# Minibinder design against Pseudomonas aeruginosa alkyl hydroperoxide reductase C

The target is alkyl hydroperoxide reductase C from Pseudomonas aeruginosa.

Target sequence: MSLINTQVQPFKVNAFHNGKFIEVTEESLKGKWSVLIFMPAAFTFNCPTEIEDAANNYGEFQKAGAEVYIVTTDTHFSHKVWHETSPAVGKAQFPLIGDPTHQLTNAFGVHIPEEGLALRGTFVINPEGVIKTVEIHSNEIARDVGETVRKLKAAQYTAAHPGEVCPAKWKEGEKTLAPSLDLVGKI

Starting minibinder sequence: RRAARNSSAERRQILRELRAILFFARNNGGNPEIVRAARQVLREMVRYYGADPVRAALRALLS

Backbone model:
């Protein structure tokens, strides 16, 4: 079963953010757009490249009124140390969620049970807590966070313009379609 | 240290968090910098929960 258009279920986890530990729940996601980016593990080689890409794009997420959350199965204690010791991760201004109980990893269907790690899953979630996009990669294939920004903006647009759809490769500012029988065979 | 619920739930939470640290250290034990980071993470846990609950959980996992 796809998670698309489903409600994020209740959860309670800890994160490292802005030099302190915070609690994140499903209520933390309400009232703004949220992007959850799951990664296999702290203190690896490929995950810092993705965190740095997210950090380099964070201005675009902030302009769009969205928050970014990184999730690994490490603890928030690990994320504090990681942030303090990795130049790439040190750029992160967004919460680094620890999920050692696999609560989120299981709920979002990205847990690798035999490894106790997460797949590279990305979820765009609307202000009501509804999942609008899902992208899941095997662990050897890192993501392009710029594409996540593009998808966030498309989800925001279609939420604000019911009945319109963003066509292939749509970027903010381009035309959309309003599906109808009159369009069949004309495109 | 804040007054914590000194319950079976807290003990289970500490155990889960320690398993994550030990998994991290085991999977990266050939790199001295990563082993040092794991020790720092353990120190942060001790600072938060207190030494006695963390030591008790470590003994349980390593026995």
């Amino acid at each position: 079963m796809s998670l698309i258009n489903t409600q994020v279920q209740p959860f309670k986890v800890n994160a490292f953010h802005n030099g302190k530990f915070i609690e994140v729940t499903e209520e933390s996601l309400k009232g703004k757009w949220s992007v959850l980016i799951f990664m296999p593990a702290a203190f690896t080689f490929n995950c810092p490249t993705e965190i740095e890409d997210a950090a380099n794009n964070y201005g675009e997420f902030q302009k769009a009124g969205a928050e970014v959350y990184i999730v690994t199965t490490d603890t928030h204690f690990s994320h504090k140390v990681w942030h303090e010791t990795s130049p790439a991760v040190g750029k992160a201004q967004f919460p680094l969620i620890g999920d050692p109980t696999h609560q989120l990893t299981n709920a979002f269907g990205v847990h690798i049970p035999e490894e106790g790690l997460a797949l590279r899953g990305t979820f765009v979630i609307n202000p009501e807590g509804v999942i609008k996009t899902v992208e899941i990669h095997s662990n050897e294939i890192a993501r392009d966070v710029g594409e996540t920004v593009r998808k966030l903006k498309a989800a925001q647009y279609t939420a604000a313009h019911p009945g319109e759809v963003c066509p292939a490769k749509w970027k903010e500012g381009e035309k959309t379609l309003a599906p109808s029988l009159d369009l069949v065979g004309k495109i | 240290r804040r007054a914590a619920r000194n319950s079976s739930a807290e003990r289970r939470q500490i155990l889960r968090e320690l398993r994550a640290i030990l998994f991290f250290a085991r999977n990266n034990g050939g790199n001295p910098e990563i082993v040092r980071a794991a020790r720092q993470v353990l120190r942060e846990m001790v600072r938060y929960y207190g030494a006695d609950p963390v030591r008790a959980a470590l003994r349980a996992l390593l026995s």

All structures and binding effects described here are computed predictions, not measurements.

## Round 1: N27R+N28Q+Q40A

Under N27R+N28Q+Q40A, predicted binding to the target is better, and this variant replaces the starting design as the reference. The start has no reliably modelled placement on the target. Now binder A40, in helix 2, rests against target V81. In the binder's loop, R27 grazes target A41 and L117, while Q28 finds no lasting partner. A small nonpolar side chain plausibly suits the valine better than glutamine does, but the substitutions arrive together and none can take the credit alone.

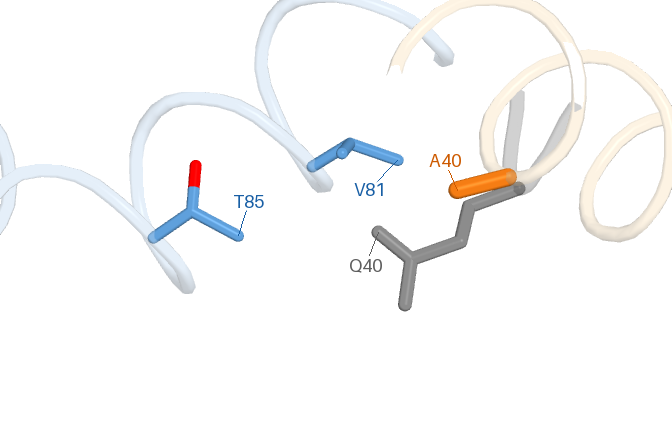
Q40A beside target V81 and T85, with the old side chain in gray, the new one in orange and target residues in blue. The close-ups each come from a single predicted structure, whose polar contacts are dashed; some don't hold up in repeat predictions, and the text doesn't count them.

## Round 2: S7T

With S7T present, the binder's hold on the target is expected to stay about the same, so the reference stands. Neither serine nor threonine at this loop position engages the target. Elsewhere, binder A20 meets target P100 and binder R47 is no longer near the like-charged target K80, with no evident benefit.

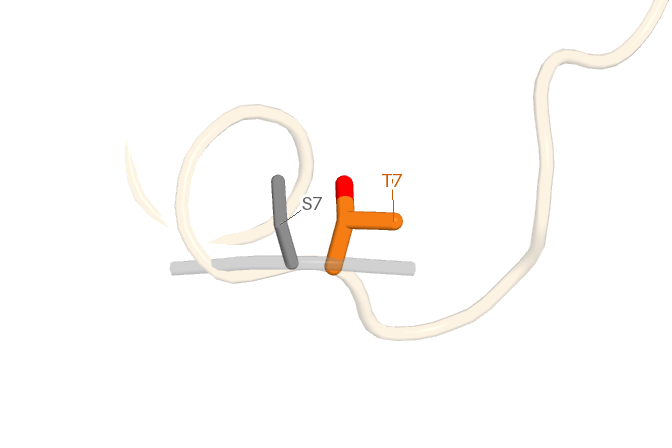
S7T, with no target residue near enough to draw.

## Round 3: M45L

The M45L variant is predicted to bind the target less avidly than the reference, and M45 stays. Both side chains lie against target F77 from helix 2. Binder E17 gains a hydrogen bond to target T75, while binder V41 loses contact with target F43. Flexible methionine may fit the F77 ring better than branched leucine, though the contacts do not settle the cause.

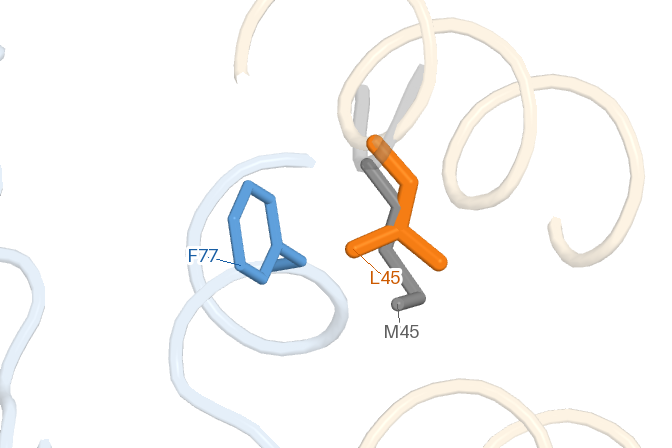
M45L beside target F77.

## Round 4: A40F

As a variant of the reference, A40F is predicted to be a weaker binder, and it is dropped. Alanine at this helix 2 position sits against target V81, whereas with phenylalanine the binder can no longer be placed with confidence. Since the glutamine-bearing start also lacks a clear placement, the likely reading is that there is little room here.

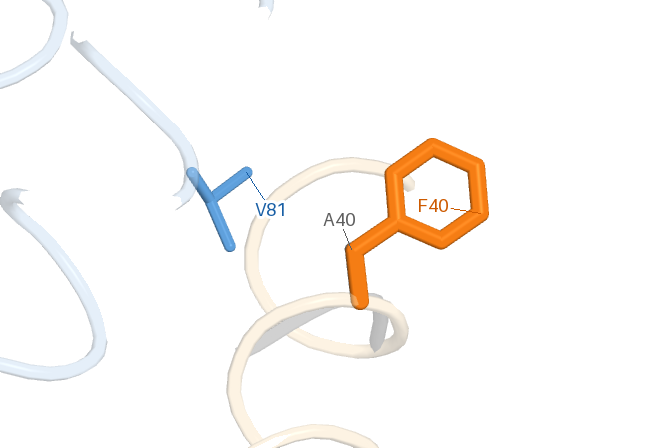
A40F beside target V81.

## Round 5: R27I

Given R27I, modelled binding drops slightly, and the reference keeps R27. The loop arginine's light touch on target A41 and L117 disappears, as does the packing of binder V41 on target F43. Isoleucine may be too short, or too nonpolar, to engage this part of the target.

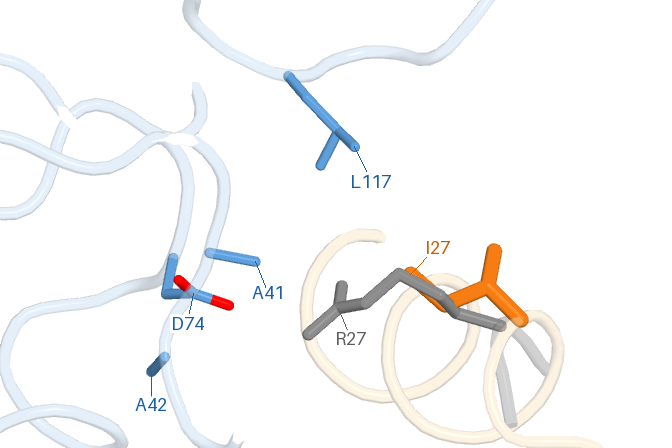
R27I with target A41, A42, D74 and L117.

## Round 6: E17T

Under E17T, computed binding is essentially unaffected, and the reference is unchanged. Threonine in helix 1 lies against target T75 and F77 just as glutamate does, which suggests that a negative charge is not essential here. Binder V41 and E44 lose their packing on target F43 and F77, respectively, and binder R47 parts from target K80, with little net effect.

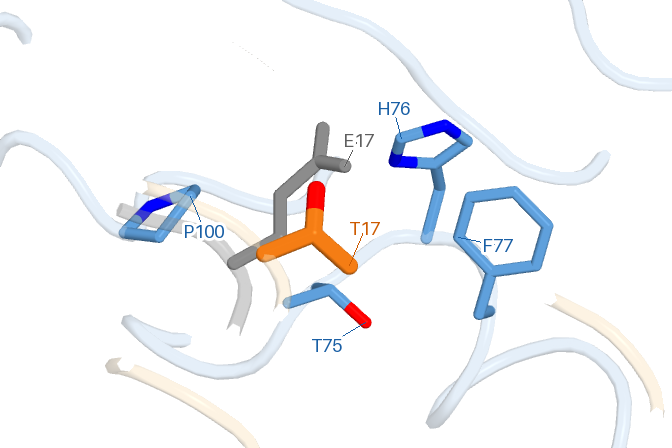
E17T with target T75, H76, F77 and P100.

## Round 7: V41A

Provided V41A is present, the binder's hold on the target is predicted to tighten greatly, and the variant becomes the reference. Valine in helix 2 touches target F43, F77, S78 and V81, while alanine keeps only F77 and S78. Binder R27 now forms a salt bridge with target D74, and binder E44 is no longer close to the like-charged target E84. Binder E17 and F23 give up packing on target F77 and E115, respectively.

The smaller side chain probably lets the binder settle into a better position, bringing the loop arginine within reach of the aspartate. A residue that touches many neighbors may still be too large for its site.

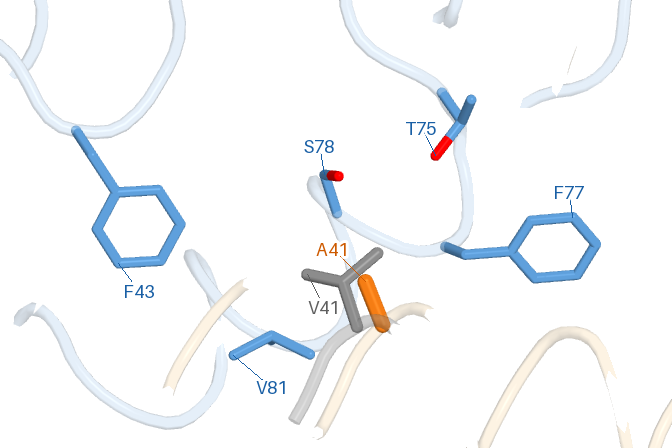
V41A among target F43, T75, F77, S78 and V81.

## Round 8: F23R

The F23R variant is predicted to bind slightly more avidly than the reference, and it is carried forward. Phenylalanine in helix 1 only brushes target E115, and arginine makes similarly faint contact with target T73, P100 and H102. A polar side chain may suit this lightly engaged position better than an aromatic ring, but no firm interaction explains the gain.

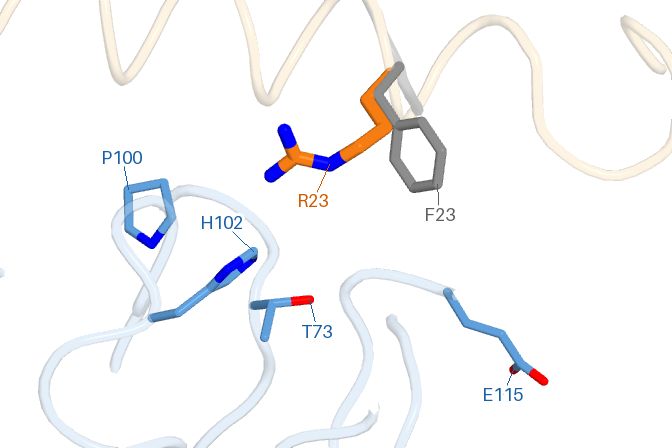
F23R with target T73, P100, H102 and E115.

## Round 9: E44L

As a variant of the reference, E44L is a weaker binder in the predictions and is set aside. Leucine preserves the helix 2 packing against target F77 and K80. It forfeits glutamate's salt bridge to K80, while also removing a repulsion from target E84 that appears in the current reference. Binder E17 and I21 pick up target P100 and T75, respectively, but binder I34 leaves target F43, and binder R47 moves away from K80. In this setting, the lost salt bridge and F43 packing may outweigh the gains.

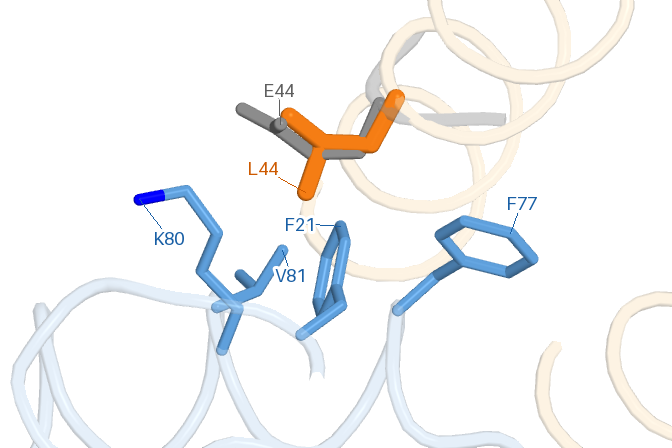
E44L with target F21, F77, K80 and V81.

## Round 10: E17K

Given E17K, predicted binding drops sharply, so E17 stays. Lysine keeps the helix 1 contact with target T75, adds target H76 and forms a hydrogen bond to target N14. Binder R23 also gains a hydrogen bond to the backbone of target T73, while binder A20 loses target P100. These contacts do not explain so large a loss. Because glutamate and threonine are both tolerated, lysine's positive charge or greater length is the plausible cause.

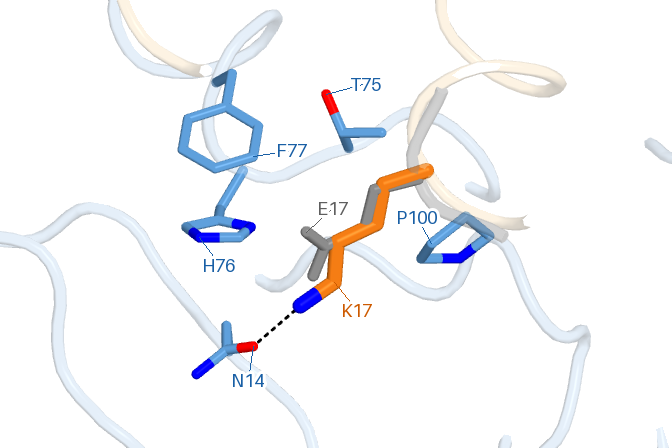
E17K with target N14, T75, H76, F77 and P100.

## Round 11: R11Q+A60R

Under R11Q+A60R, binding is computed to be worse, and neither substitution is kept. Binder positions 11, in helix 1, and 60, in helix 3, have no persistent target contact before or after. Target P100 trades binder A20 for E17, and binder R47 parts from target K80. The cause is unclear, though an indirect effect on the binder's helices is possible.

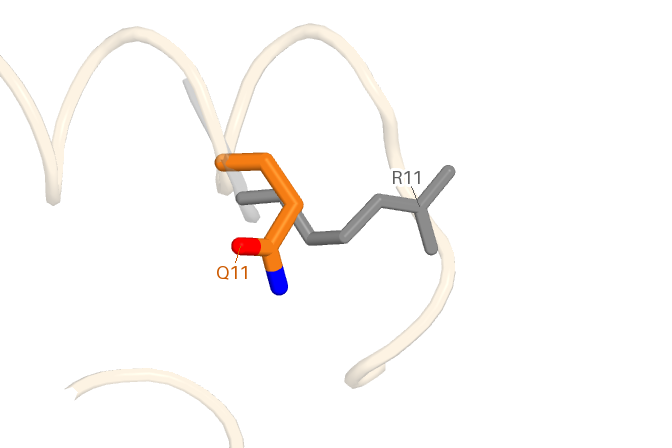
R11Q, with no target residue close enough to show.

## Round 12: F24M+E44L

Provided F24M+E44L is present, the binder's hold is expected to tighten, and the pair enters the reference. In helix 1, methionine retains phenylalanine's contact with target F43 and also reaches target S78. Binder L44 again lies against target F77 and K80, without the salt bridge or the repulsion from target E84. The changes at binder E17, I21 and R47 seen in round 9 recur, but now I34 does not lose target F43, and binder R27 gains packing on target A41.

Round 9 starts from the same reference, so adding F24M is what turns that loss into a gain, perhaps because flexible methionine lets both helices seat around target F43. F24M is not tried alone, so whether L44 helps alongside it is unknown.

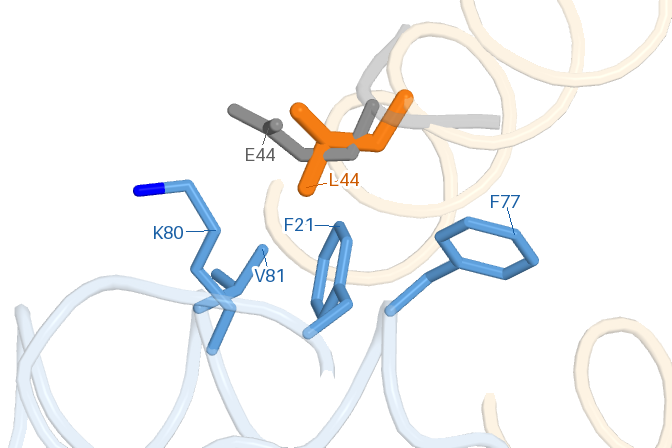
The E44L substitution of this pair, with target F21, F77, K80 and V81.

## Round 13: R2P+Q13A

The R2P+Q13A variant is predicted to bind less avidly than the reference and is not retained. Binder position 2, in a loop, has no stable target contact either way, while Q13A removes a glancing helix 1 contact with target P100 and T101. Farther away, binder R27 gains packing on target T44 but loses its salt bridge to target D74 and its hydrogen bond to the backbone of target A42. Those polar losses could account for the result, though they cannot be traced to either substitution alone.

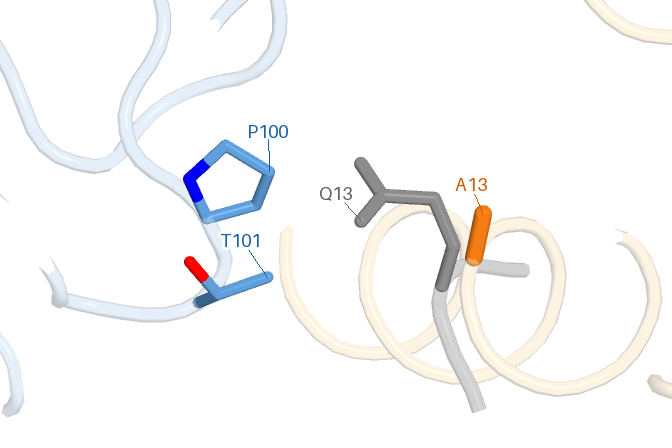
Q13A with target P100 and T101.

## Round 14: A9E

As a variant of the reference, A9E is modelled as an about equally effective binder, and the reference stays. Neither side chain at this helix 1 position makes lasting contact with the target, which probably explains why the added charge matters little.

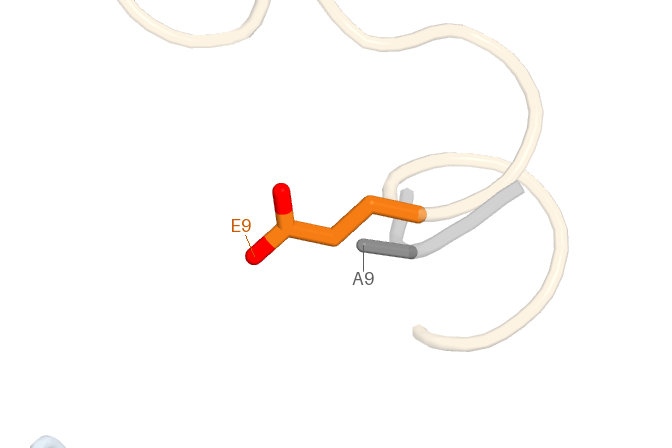
A9E, with no target residue within drawing range.

## Final design: F23R+F24M+N27R+N28Q+Q40A+V41A+E44L

The best design overall is the round 12 variant, which has a confidently modelled interface and is predicted to bind far better than the start.

Final sequence: RRAARNSSAERRQILRELRAILRMARRQGGNPEIVRAARAALRLMVRYYGADPVRAALRALLS

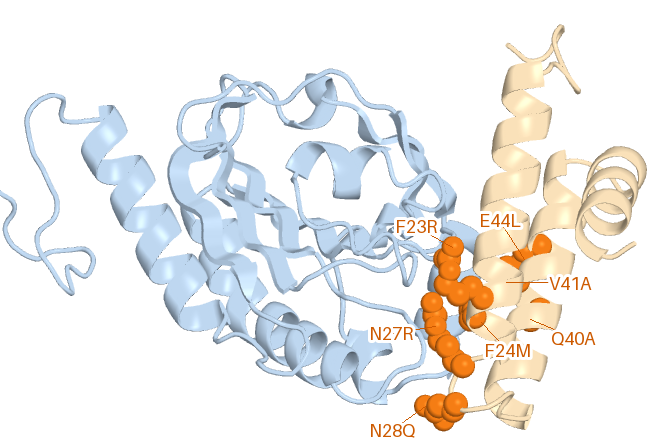
The whole final complex, with the target in pale blue, the binder in pale orange and side chains that differ from the start as orange spheres.

## What this target wants from a binder

The predictions favor a largely nonpolar face over target F77 and F43. Binder A41, L44, M45, Y48 and Y49 gather around F77, while binder M24, I34 and A37 cover F43. Size appears to matter most at binder positions 40 and 41, where alanine is favored against target V81 and S78, respectively. Methionine is preferred to leucine at binder position 45, and to phenylalanine at 24 when L44 is present.

In the binder's loop, the predictions favor arginine at 27, which pairs with target D74 and bonds to the backbone of target A42, while Q28 lies against target F45. Along binder helix 1, R16 meets target T101, E17 meets target T75 and P100, and I21 also meets T75. Glutamate or threonine serves at binder position 17, and arginine has a slight edge at 23, beside target G116.

The binder substitutions to avoid, on these predictions, are lysine at 17 above all, added bulk at 40 or 41, L44 without M24, and changes that pull R27 from its polar partners. Substitutions at binder positions without target contact bring no predicted gain here, and some combinations carry a cost.